A tryptophan stands out from a helix of DNA-directed RNA polymerase subunit Rpo11, among charged side chains and close to a β-strand. This surface is the target of the nanobody examined here.

Target sequence: MELKAVKKDEKTLEVEVRGETFTLTNLLREELWNDKSVEESAQIKEHPYLSEPKIFVKVSRGSPETALEKACDRIISKLEEFKEEFKKALKK

Starting nanobody: QLQLVESGGGLVQAGGSMRLSCAASGTDDKWGVGWHRQAPGKQRELVAKIREGKANYDDSVKGRFTISRDNTKNTVYLQMNSLKVEDTAVYYCAARYVGYYPSSYWGQGTQVTVSS

Co-folded model of the target and the binder:
């Protein structure tokens, strides 16, 4: 995975996620919306064969970089929760 | 076609209440609908948003404003209580499909003036 980030302005960030499908960008797009500072989140693929998936983030407060980092942290926490609950389920 | 029609603005005294309406024809609950405001000389800011029944608020209005959606009427409301002079602004409704391509559809705006 290789990232190419383009800061459109102080509140707007576009990140190309090279070498990935929409799986990761889909997850990040949805988690970003849960942040109260996020005004808009979307994913972009301009061409099905010739372009890489992108994440678009616009915030009303703070920075889009921080919003993206916090979304990653929440996703990590959700995955750790699933792992712990799965271990409990297996003990039955 | 997606159309946003705002109503409910006007003049109100500090401490008062007001309800804004946004008729968001052509949307469903998967659309993110938000209220933004722009005070004179300030940047437009997101005040509240709702999607799939989940609401978020800017800290400046939390506990005073409530956003809600009536899916049967495709209408989003902003109930504003305990209004302050600093809440004076033009209020805009915006709808965004959280999916492909960044897109925003905006209403025309409604003036809210809070007098002391």
């Amino acid at each position: 995975m290789e990232l190419k980030a383009v800061k459109k302005d102080e509140k707007t960030l576009e990140v190309e996620v090279r070498g990935e499908t929409f799986t990761l960008t889909n997850l990040l797009r949805e988690e970003l919306w849960n942040d109260k500072s996020v005004e808009e989140s979307a994913q972009i693929k301009e061409h099905p064969y010739l372009s890489e998936p992108k994440i678009f983030v616009k915030v009303s407060r703070g920075s889009p970089e921080t919003a993206l980092e916090k979304a990653c942290d929440r996703i990590i926490s959700k995955l750790e929760e699933f792992k712990e609950e799965f271990k409990k389920a297996l003990k039955k | 076609q997606l159309q946003l029609v705002e109503s409910g603005g006007g003049l109100v005294q500090a401490g008062g209440s007001m309800r804004l309406s946004c008729a968001a024809s052509g949307t469903d609950d998967k659309w993110g609908v938000g209220w933004h405001r722009q005070a004179p000389g300030k940047q437009r800011e997101l005040v509240a948003k709702i999607r799939e029944g989940k609401a978020n608020y800017d800290d400046s209005v939390k506990g005073r404003f409530t956003i809600s959606r009536d899916n049967t009427k495709n209408t989003v409301y902003l109930q504003m209580n305990s209004l302050k002079v600093e809440d004076t602004a033009v209020y805009y409704c915006a709808a965004r499909y959280v999916g492909y391509y960044p897109s925003s559809y905006w209403g025309q705006g409604t003036q809210v003036t809070v007098s002391s």

No experiment lies behind what follows; structures and binding effects alike are computed predictions. Numbering runs sequentially along each chain, not by an antibody scheme. Each mutant is made from, and compared with, the best design so far, called the reference.

If G32I is made in CDR1, binding is predicted to be far poorer. The binder's Gly32 only grazes target Trp33, and with isoleucine no reliable complex can be modelled. The position may lack room for a branched side chain.

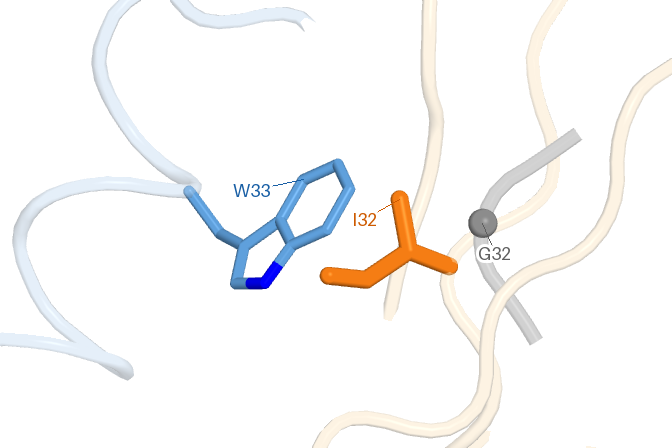
G32I beside target Trp33, with the old residue gray, the new one orange and the target blue. In every panel, a dashed line is a polar contact in that particular model; the text goes by what most predictions agree on, which may be fewer bonds.

For G99Q in CDR3, the predicted outcome is a loss of affinity. The glycine forms a backbone-to-backbone hydrogen bond with target Gln43. Glutamine leans on target Lys45 instead, and the pairing with Gln43 passes to binder Val98 and Tyr100. Binder Pro102 also leaves target Ala42, suggesting that the loop settles less well against the strand.

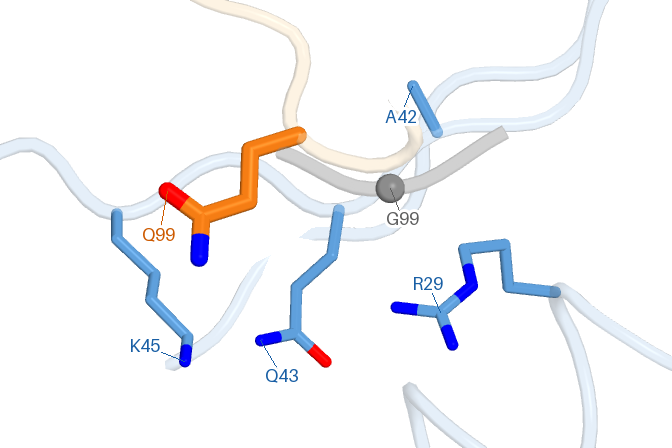
G99Q with target Arg29, Ala42, Gln43 and Lys45.

The computed verdict on P102Q is strongly detrimental. This CDR3 proline rests on target Ala42, Ile44 and Phe56, whereas the mutant has no dependable binding arrangement. A flexible, polar side chain is probably a poor substitute for a rigid ring on so nonpolar a patch.

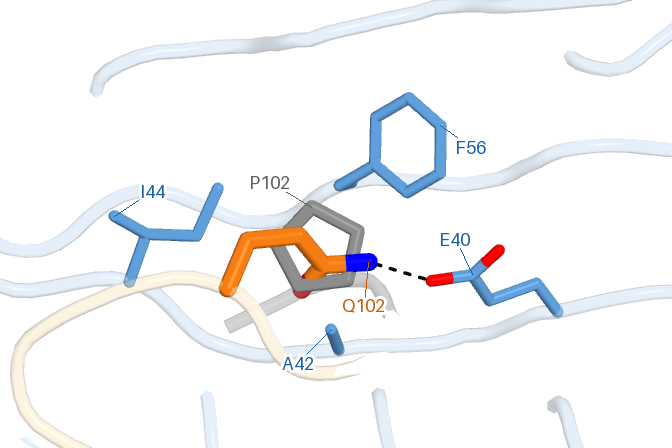
P102Q with target Glu40, Ala42, Ile44 and Phe56.

Predicted affinity after R96L, also in CDR3, is reduced. The arginine forms salt bridges with target Glu39 and Glu40 and a hydrogen bond to the Glu39 backbone. Leucine gives these up and lies against target Trp33 and Glu40, while binder Tyr101 loses its backbone bond to target Gln43. The new packing apparently does not repay these losses.

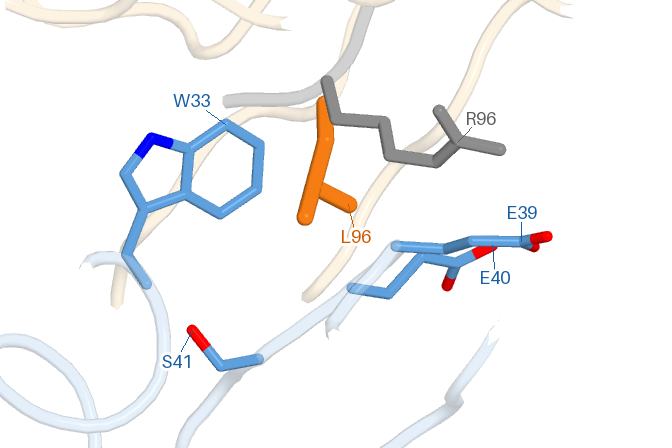
R96L with target Trp33, Glu39, Glu40 and Ser41.

The modelled effect of R96K on binding is positive. Lysine keeps both salt bridges and also touches target Trp33. That combination may outweigh the loss of the bond to the target's Glu39 backbone and of those from binder Ser103 and Ser104 to target Glu40. This mutant becomes the reference, although binder Glu52 now lies near the like-charged target Glu30.

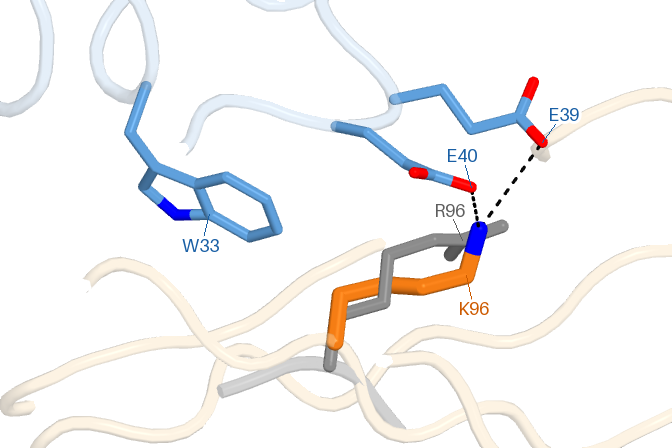
R96K with target Trp33, Glu39 and Glu40.

If K96V follows, binding is expected to be better still. Valine forfeits the salt bridges but stays against target Trp33 and Glu40, and binder Lys49 gains contact with target Lys36. Charge is therefore dispensable here. Since leucine fares worse, valine's compact shape is a likelier explanation than hydrophobicity alone. Val96 is carried forward.

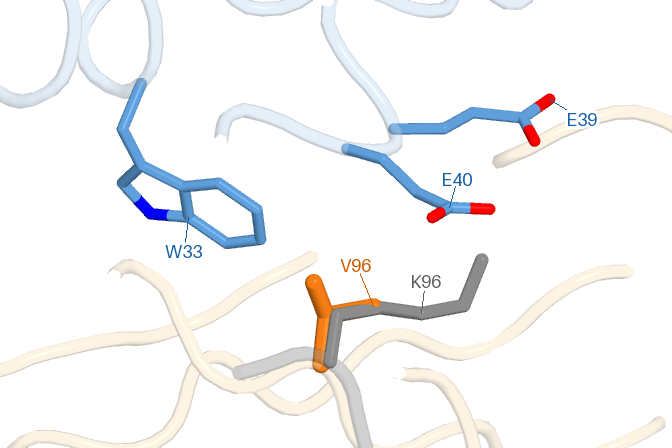
K96V with target Trp33, Glu39 and Glu40.

For D58S in CDR2, the prediction is a loss of affinity. The aspartate pairs with target Arg61, while serine finds no lasting partner. The salt bridge from binder framework residue Glu45 to the same arginine also disappears, so the two acids may hold it jointly.

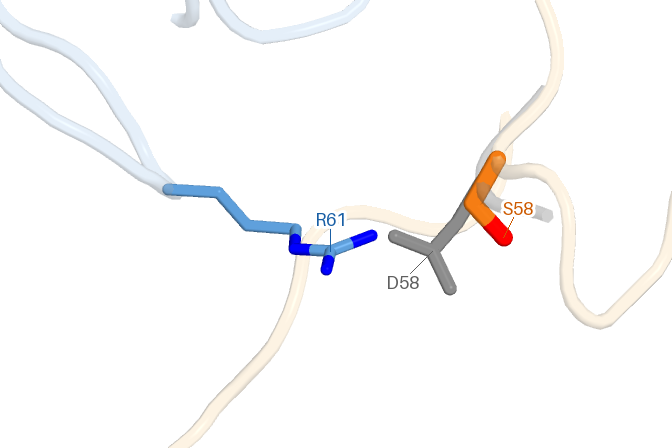
D58S with target Arg61.

The V98A mutant is computed to be strongly detrimental. In CDR3, the valine nestles against target Arg29 and Trp33. Alanine loses both packing contacts, though its backbone forms a hydrogen bond with Arg29. Removing two methyl groups probably leaves this part of the helix poorly covered.

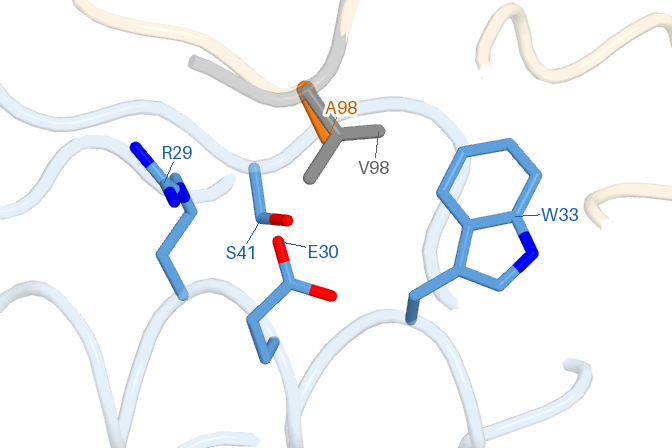
V98A with target Arg29, Glu30, Trp33 and Ser41.

Modelled affinity after V96F is sharply reduced. Phenylalanine touches target Trp33 and Glu40 just as valine does, so the contacts do not explain the drop. The ring may be too bulky for a space that accepts a small valine or a slender, flexible lysine.

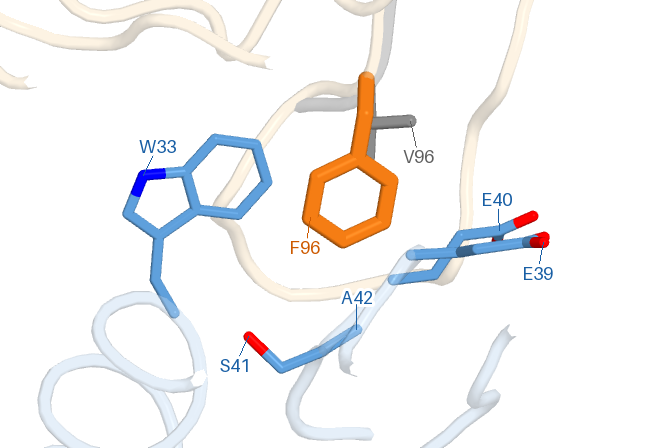
V96F with target Trp33 and Glu39 through Ala42.

The predicted effect of G53D is neutral. Neither residue at this CDR2 position keeps a hold on the target. Binder Glu52 is no longer close to target Glu30, but binder Lys49 loses its contact with target Lys36. The reference keeps its glycine.

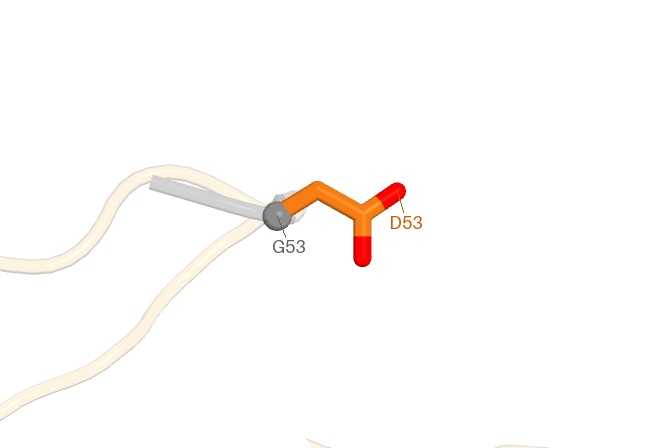
G53D, with no target residue near enough to be drawn.

If Y101M is made in CDR3, binding is expected to be comparable. Both residues pair with target Gln43 through the backbone, which may explain the tolerance for a different side chain. Methionine adds a contact with target Ile44 to no evident benefit, and the swap is not retained.

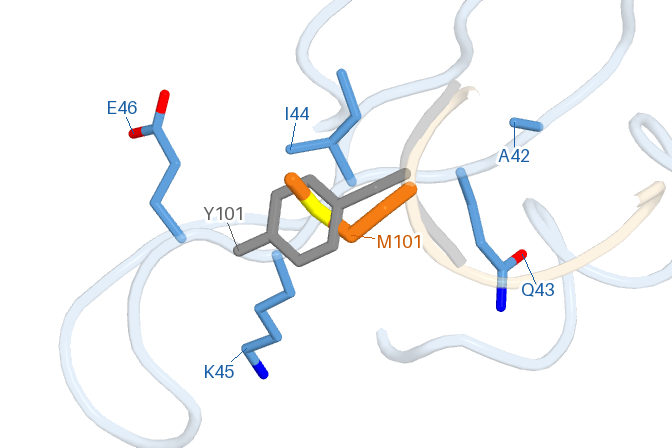
Y101M with target Ala42 through Glu46.

For V98T, the predicted outcome is a large loss of affinity. Threonine still touches target Trp33 and adds target Ser41, but like alanine it trades packing against target Arg29 for a hydrogen bond from its backbone. Binder Tyr101 also loses its bond to target Gln43. Because threonine nearly matches valine in shape, the position appears to need nonpolar character as well as size.

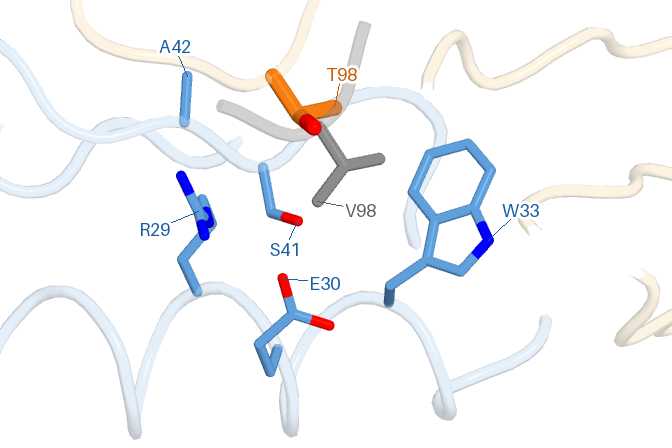
V98T with target Arg29, Glu30, Trp33, Ser41 and Ala42.

The computed verdict on E52R in CDR2 is beneficial. The glutamate sits near target Glu30, and arginine turns that likely repulsion into a salt bridge, the simplest explanation for the gain. Elsewhere, binder Asn56 gains a hydrogen bond to the backbone of target Asn34, and binder Lys49 parts from target Lys36. Arg52 joins Val96 in the reference.

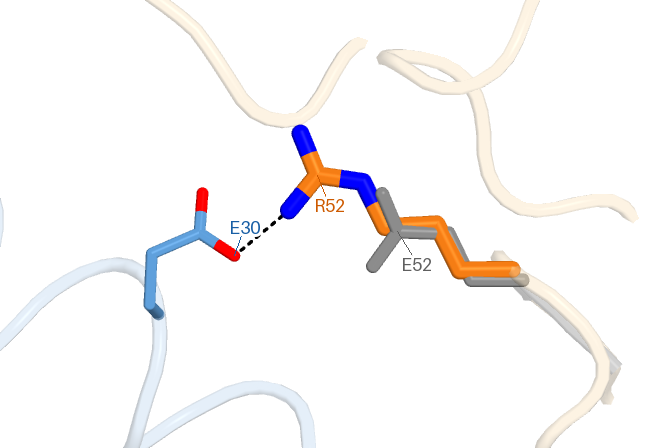
E52R with target Glu30.

Predicted affinity after Y100K is greatly reduced. The CDR3 tyrosine lies against target Phe22 and Gln43, whereas lysine merely brushes target Arg29 and Gln43. Binder Pro102 also loses touch with target Phe56, which suggests that the aromatic ring helps seat the neighbouring part of the loop.

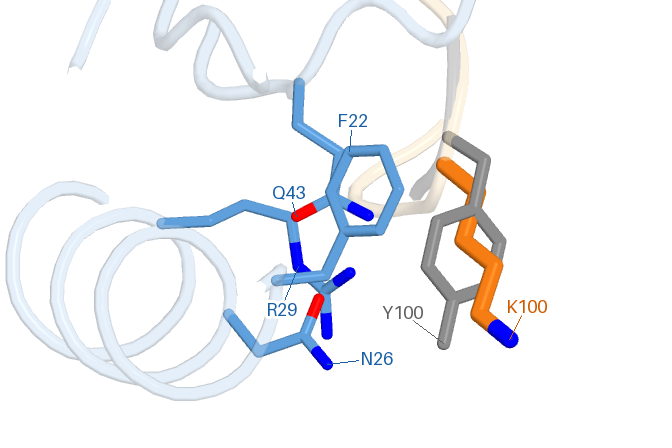
Y100K with target Phe22, Asn26, Arg29 and Gln43.

The modelled effect of K49F in CDR2 is strongly negative. The lysine lies along target Trp33 and donates hydrogen bonds to the backbone of target Trp33, Asp35 and Val38, where the helix ends in a loop. Phenylalanine has no side-chain donor for these carbonyls, which may be why the mutant cannot be placed on the target with any certainty.

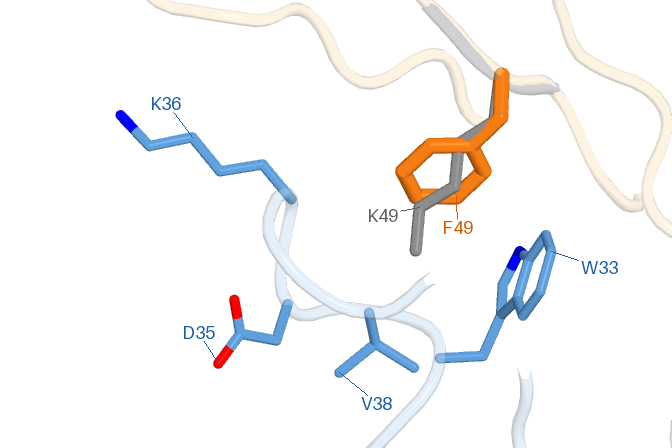
K49F laid onto the pose of the reference, with target Trp33, Asp35, Lys36 and Val38.

If Y100G is made, binding is predicted to be far poorer. The ring's packing against target Phe22 and Gln43 vanishes, and the new glycine takes over the backbone bond to Gln43 from binder Gly99. Added contacts from binder Val98 to target Arg29 and from binder Tyr101 to target Ile44 do not compensate. As with lysine at this position, the missing ring is the probable cause.

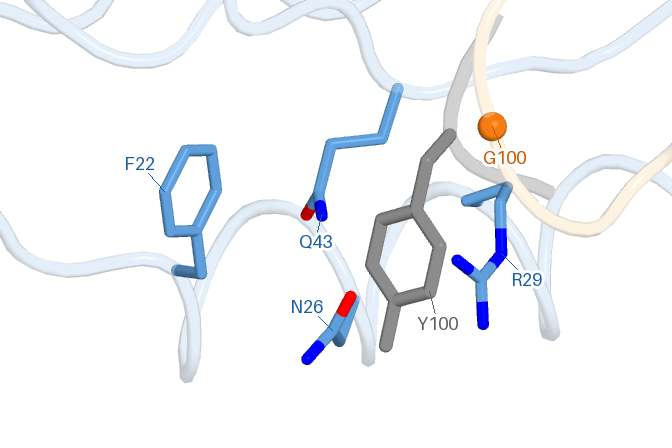
Y100G with target Phe22, Asn26, Arg29 and Gln43.

For K49H, the prediction is a large loss of affinity, and no trustworthy complex emerges. Histidine can donate hydrogen bonds, but it is shorter than lysine and mostly uncharged at neutral pH. It presumably cannot reproduce the bonds to the backbone of target Trp33, Asp35 and Val38.

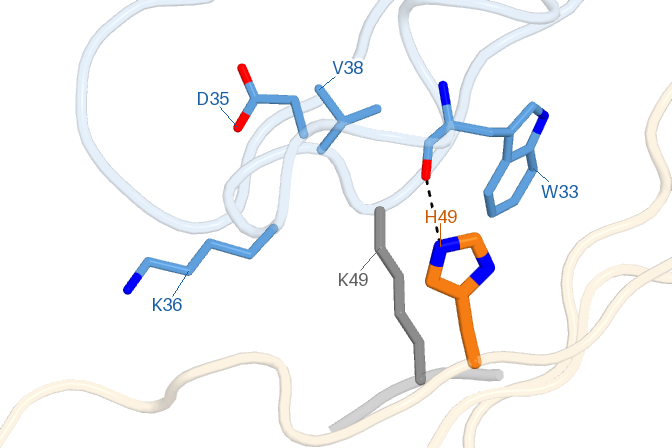
K49H with target Trp33, Asp35, Lys36 and Val38.

The best design of the series differs from the start by E52R/R96V. It is predicted to bind far better than the starting nanobody, and its interface is modelled with confidence.

Final nanobody: QLQLVESGGGLVQAGGSMRLSCAASGTDDKWGVGWHRQAPGKQRELVAKIRRGKANYDDSVKGRFTISRDNTKNTVYLQMNSLKVEDTAVYYCAAVYVGYYPSSYWGQGTQVTVSS

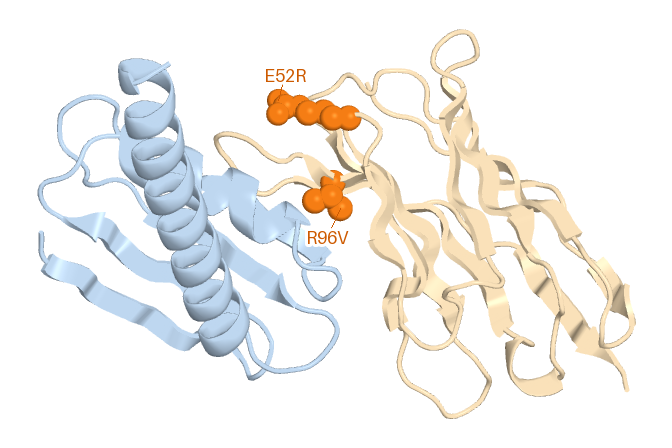
The final complex, with the target pale blue, the binder pale orange and the side chains changed by E52R/R96V as orange spheres.

Against Rpo11, the predictions favor a binder that surrounds target Trp33 with closely fitting side chains. Valine suits binder positions 96 and 98, and lysine at 49 supplies the reach and charge to engage the backbone carbonyls at the end of the target helix. Along the strand, binder Gly99 and the backbone of residue 101 pair with target Gln43, an aromatic ring at 100 covers target Phe22, and proline at 102 sits on target Ala42, Ile44 and Phe56. Around this core, complementary charges are favored: arginine at binder position 52 facing target Glu30, and aspartate at 58 facing target Arg61.

The predictions disfavor replacing the binder's glycines at 32 and 99 with bulky residues, putting leucine or phenylalanine at 96, or making 98 smaller or more polar. They also argue against exchanging Lys49 for a ring, removing the rings at 100 and 102, losing the acid at 58, or leaving one opposite target Glu30. Binder positions 53 and 101 appear more forgiving, each tolerating the one swap tried there.